# Antibody substitutions against a Trm112 family protein

The target is a Trm112 family protein from unclassified Gammaproteobacteria: MSIENSFLEYICCPITKQPLDFVSKELLSKINHSINKSKISRKDGRSIDYSLTNALITKDKTIIYPVYDDFPILIEDYAILMEQIK

The starting antibody Fv, numbered sequentially along each chain: VH: EVQLVESGAEVKKPGASVKVSCKASGYTFTSYLIHWVRQAPGQRLEWMGWIDPEDGETKYSQKFQDRVTITRDTSASTAYMELSSLRSEDTAIYYCARGPSVNPVITTGDEINNFDYWGQGTLVTVSS VL: QSALTQPASVSGSPGQSITISCTGTSSNIGGSRSISWFQQHPGKAPKLMLYDVSIRPSGVSSRFSGSKSGNTASLTISGLQAEDEADYYCSSKDSSNEWVFGGGTKLTVL

All structures and binding outcomes here are computer predictions, not measurements.

## VH beside target K37

VH W50 packs against target K37, and VH V105 grazes target S29. What does VH W50E/V105H do to the starting design?

It is predicted to impair binding, and the mutant cannot be placed reliably on the target. Glutamate could pair with lysine but lacks tryptophan's broad packing surface, a possible cost, though V105H may also contribute. The starting design remains the template, the best design so far and the basis for each new mutant.

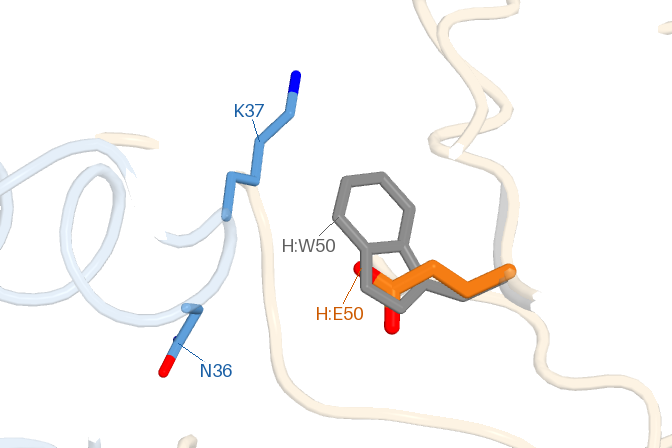
VH W50E near target N36 and K37, with the old side chain gray, the new one orange and target residues blue. Here and below, any dashes link polar atoms that lie close in one sampled model; the text follows the consensus of the predictions, so the two can differ.

## CDR-L3, CDR-L1 and VH L33

VL K93 only brushes target I35, S38 and D49, while VH F115 has no steady target contact. How does VH F115K with VL K93R fare?

This mutant is predicted to improve binding greatly and becomes the template. VL R93 hydrogen-bonds to target S38 and the I35 backbone and forms a salt bridge with D49, while VH K115 makes no lasting contact. The pose shifts: VH L33 gains packing on target N36, VH D52 bonds to H33 and VH V102 packs on S51, as CDR-H3 gives up contacts with H33 and N36. Arginine's branched tip can engage several partners at once, a plausible explanation, although F115K may share the credit.

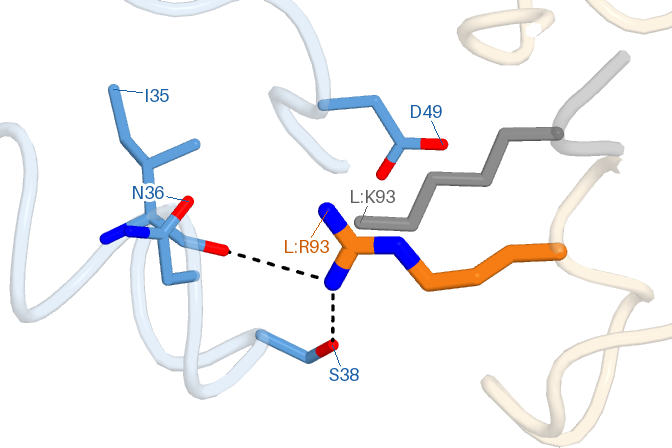
VL K93R with target I35, N36, S38 and D49.

VH L33 now packs on target H33, N36 and K37. VL S32 grazes target Y50, VL S34 packs on D49 with a backbone hydrogen bond, and VL R93 links I35, S38 and D49. What follows from VH L33N with VL S32T/S34N/R93G?

Binding is predicted to be severely impaired, so the template stays. No dependable pose emerges. Losing both leucine's nonpolar surface and arginine's polar bonds could explain this, but the substitutions cannot be judged separately.

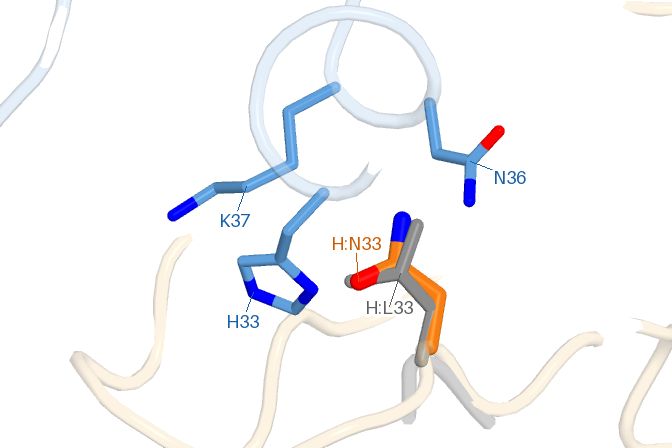
VH L33N with target H33, N36 and K37.

What about VH L33V with VL S34D, again replacing the leucine against target H33, N36 and K37 and the serine against D49?

The pair is predicted to impair binding sharply and is dropped. The model finds no convincing placement. Valine may be too short to reproduce the packing, and aspartate may repel target D49.

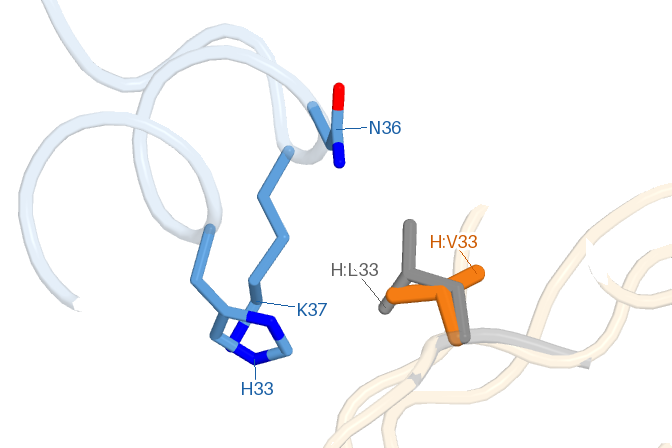
VH L33V with target H33, N36 and K37.

## CDR-H2 and CDR-H3

VH D52 hydrogen-bonds to target H33 and meets K37 through packing and a salt bridge. VH P104 rests on target L28. What is the effect of VH D52N/P104K?

It is predicted to impair binding heavily, leaving the template unchanged. The complex has no trustworthy pose. Asparagine keeps aspartate's shape but loses the charge that complements target K37, a likely cost, though P104K is not cleared.

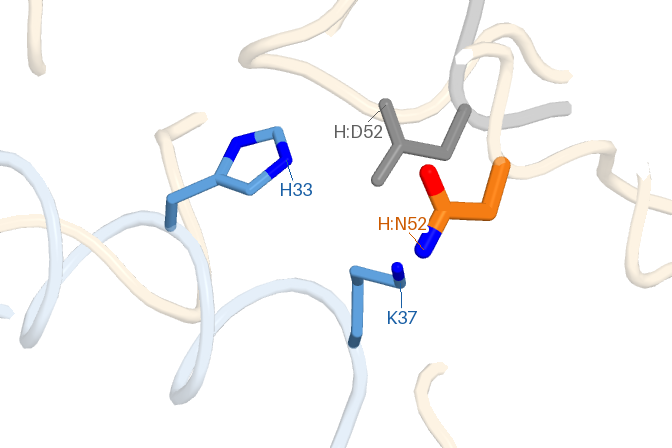
VH D52N with target H33 and K37.

What happens when VH P104Y alone replaces the proline on target L28?

Binding is predicted to improve, and the template now carries VH Y104. Tyrosine packs on the same leucine, so the contacts do not explain the gain. Removing proline may let the loop settle differently.

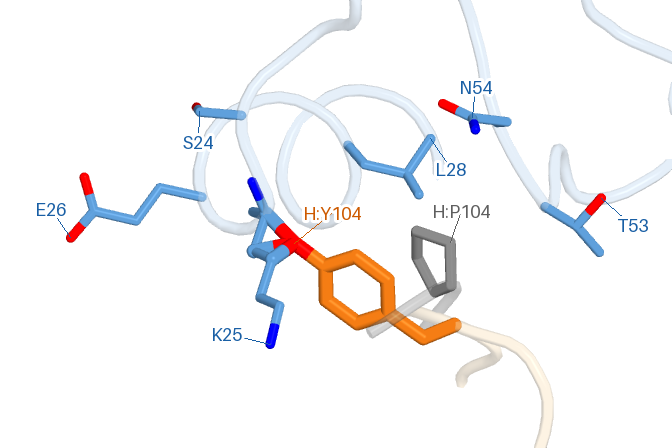
VH P104Y with target S24, K25, L28, T53 and N54.

## CDR-L1 beside target D49

VL R33 packs on target D49 and forms a salt bridge with it. How does VL R33Y compare?

Predicted binding is essentially unchanged, and the arginine is retained. Tyrosine only skims target D49 and Y50, and VL S34 stops packing on D49. This salt bridge appears dispensable, perhaps because VL R93 also supplies a positive charge there.

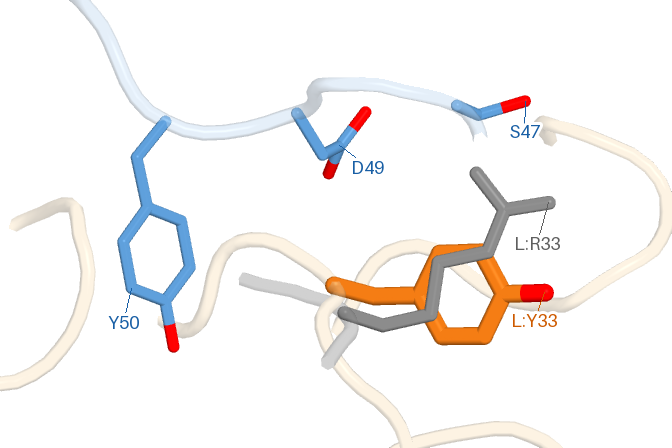
VL R33Y with target S47, D49 and Y50.

## VH near target K37, L28 and S51

VH W50 packs on target K37, and VH Y104 on target L28. What does VH W50Y/Y104N do?

It is predicted to impair binding and is not carried forward. VH Y50 still packs on the lysine, while VH N104 has no steady partner. The smaller ring may cover target K37 less well, but either substitution could be responsible.

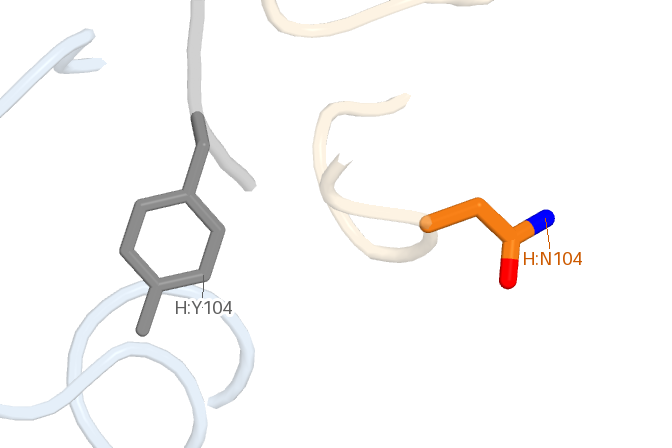
VH Y104N, with no target residue close enough to draw.

VH Y104 lies against target L28, whereas VH D110 has no regular contact. What comes of VH Y104R/D110E?

The mutant is predicted to bind about as well as the template, which is kept. Neither new residue holds a target contact. Unless D110E compensates, packing from this position onto target L28 seems optional, which casts some suspicion on W50Y in the previous mutant.

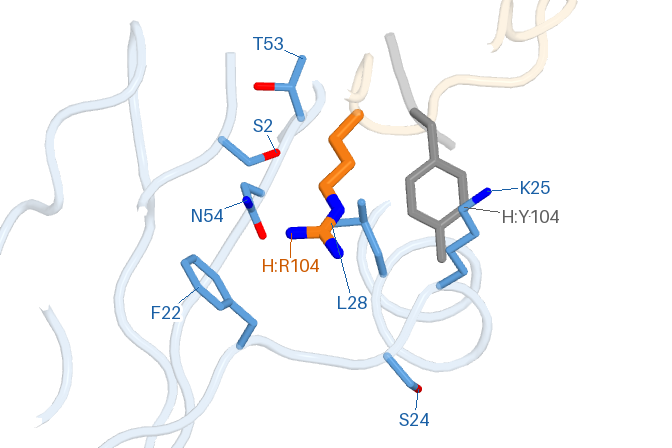
VH Y104R with target S24, K25, L28, T53 and N54.

VH E54 forms a salt bridge with target K86, and VH V102 packs on S51 and T53 with a backbone hydrogen bond to N32. VL G31 and S96 have no steady contacts. How does VH E54L/V102S with VL G31S/S96N fare?

A large impairment of binding is predicted, and the set is discarded. VH L54 loses the salt bridge. VH S102 keeps the backbone bond but trades packing for a hydrogen bond to target S51. VL S31 grazes target D49, and VL N96 stays unengaged. The lost charge pair and packing are both plausible causes.

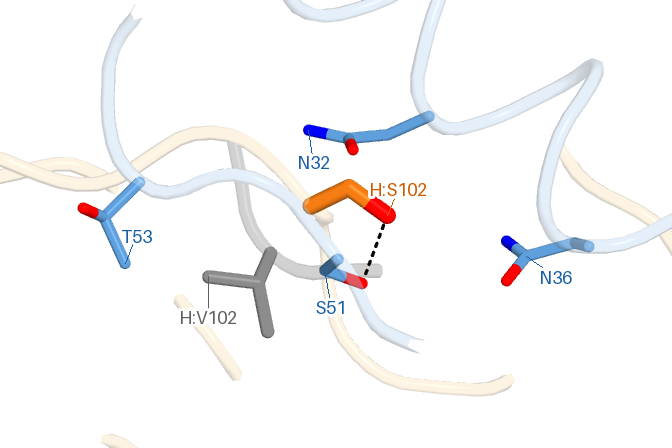
VH V102S with target N32, N36, S51 and T53.

## CDR-L3 beside target S38

VL R93 bonds to the target I35 backbone, S38 and D49. What does VL R93V do alone?

It is predicted to impair binding greatly, so arginine stays. Valine merely brushes target S38, and new packing of VL S34 on target Y50 does not compensate. This isolated substitution shows that the position matters, probably because it needs a long, charged hydrogen-bond donor.

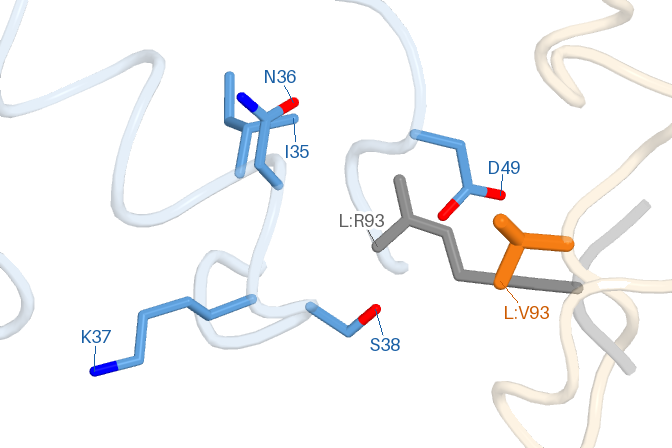
VL R93V with target I35, S38 and D49.

## CDR-H3 and its surroundings

Neither VH S101 nor VH V105 contacts the target steadily in the template. What is the result of VH S101Q/V105Y?

The pair is predicted to improve binding, and both substitutions enter the template. VH Q101 packs on target N32 and H33 and hydrogen-bonds to H33, while VH Y105 finds no steady partner. Glutamine's longer reach is the likelier explanation, though it is not tested alone.

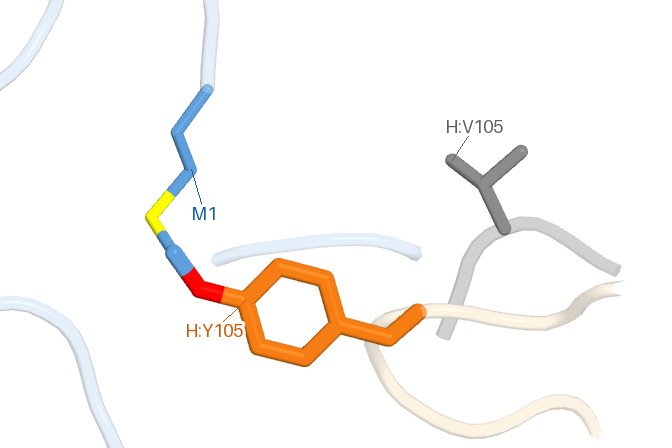
VH V105Y with target M1.

VH Y104 now only grazes target L28 and T53, and VH T28, VH N113 and framework residue VL Y51 lack stable contacts. How does VH T28N/Y104Q/N113E with VL Y51Q compare?

Binding is predicted to improve, making this the new template. VH Q104 grazes the same residues, VL Q51 brushes target S51, and VH N28 and E113 remain unengaged. Elsewhere, VH N103 gains a hydrogen bond to target S29, and VH Y105 packs on K25 and bonds to the V23 backbone. The benefit may come indirectly from a better-seated CDR-H3, with no single substitution identifiable as the cause.

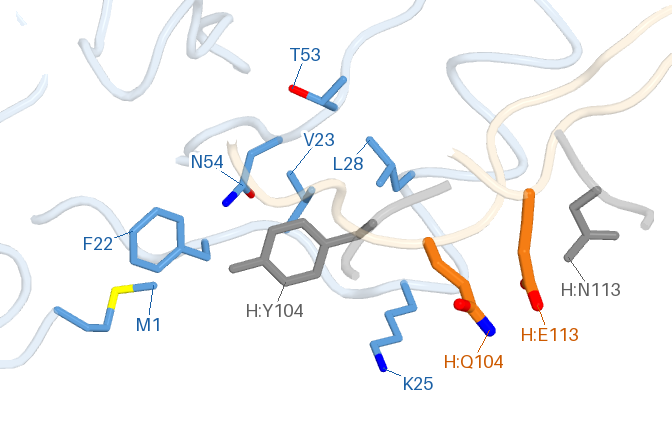
VH Y104Q/N113E with target V23, K25, L28, T53 and N54.

## CDR-H2 and CDR-L2

VH D52 engages target H33 and K37, while VL D52 packs on target Y50 and hydrogen-bonds to the S51 backbone. What follows from VH D52L with VL D52Y?

This is predicted to impair binding severely and is set aside. No reliable complex is modelled. Each substitution replaces a small, hydrogen-bonding carboxylate with a bulkier neutral group, so either could be the cause.

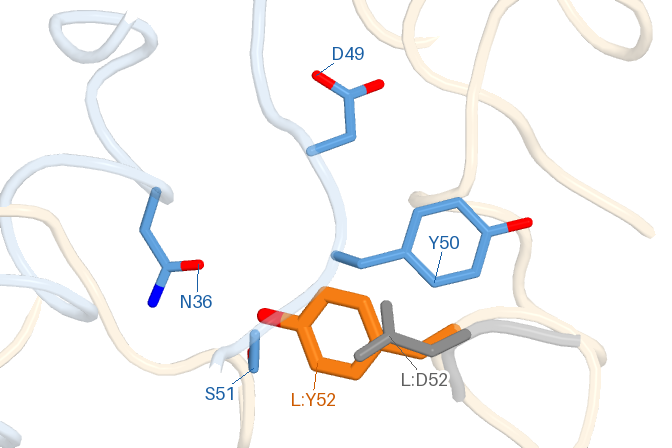
VL D52Y with target N36, D49, Y50 and S51.

VH D52 bonds to target H33 and K37, and VH P100 makes a backbone hydrogen bond to target N36. What does VH D52Y/P100T do?

Binding is predicted to be strongly impaired, and the template stands. VH Y52 packs on target H33 and K37 without the polar bonds, and VH T100 only brushes N36. VH L33 loses packing on target H33, and VH N103 loses packing and a hydrogen bond at S29. Every neutral replacement of VH D52 fares badly, suggesting that its charge matters, although each comes with another substitution.

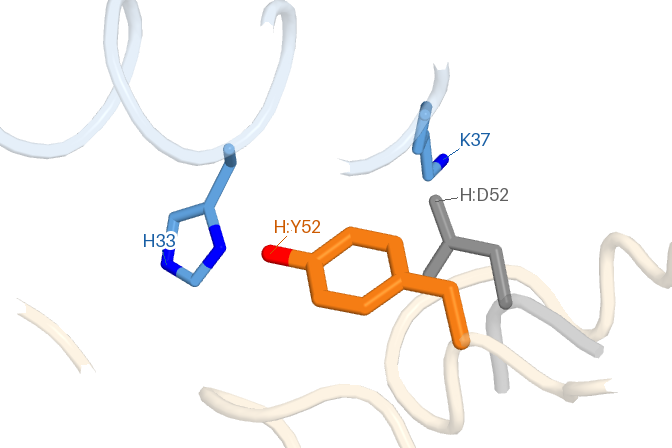
VH D52Y with target H33 and K37.

## What the target wants

The best design carries VH T28N/S101Q/P104Q/V105Y/N113E/F115K and VL Y51Q/K93R, and is predicted to bind far better than the starting design: VH: EVQLVESGAEVKKPGASVKVSCKASGYNFTSYLIHWVRQAPGQRLEWMGWIDPEDGETKYSQKFQDRVTITRDTSASTAYMELSSLRSEDTAIYYCARGPQVNQYITTGDEIENKDYWGQGTLVTVSS VL: QSALTQPASVSGSPGQSITISCTGTSSNIGGSRSISWFQQHPGKAPKLMLQDVSIRPSGVSSRFSGSKSGNTASLTISGLQAEDEADYYCSSRDSSNEWVFGGGTKLTVL

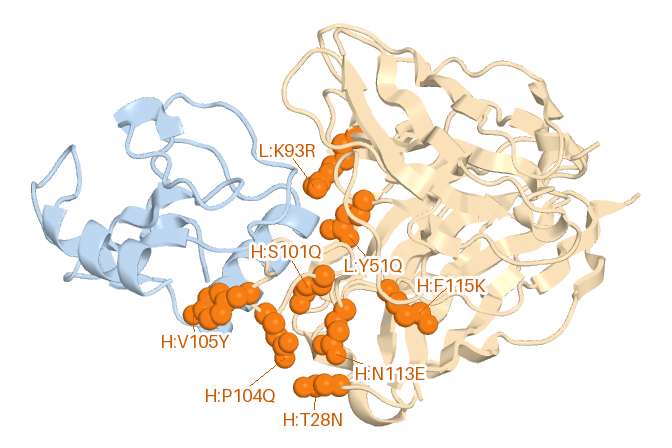
The final complex, with the target pale blue, the binder pale orange and side chains that differ from the start as orange spheres.

The predictions most clearly favor arginine at VL 93, linking target I35, S38 and D49. Around target H33, N36 and K37, they favor packing from VH L33 and W50 together with a carboxylate at VH 52, though that evidence comes from combined substitutions. VH D55 and E57, never varied, add salt bridges to target K37, and E57 also reaches K39.

Along CDR-H3, the favored design uses VH P100's backbone at target N36, polar Q101 and N103 at target H33 and S29, nonpolar V102 and I106 at target S51 and T53, and aromatic Y105 at target K25 and L28. The small residues VL S34 and D52 meet target D49 through S51. VH 104 and VL 33 appear more tolerant of change.

Above all, the predictions argue against a short nonpolar residue at VL 93. More tentatively, they disfavor neutralizing VH D52, shrinking VH L33, W50 or V102, and placing an acid beside target D49.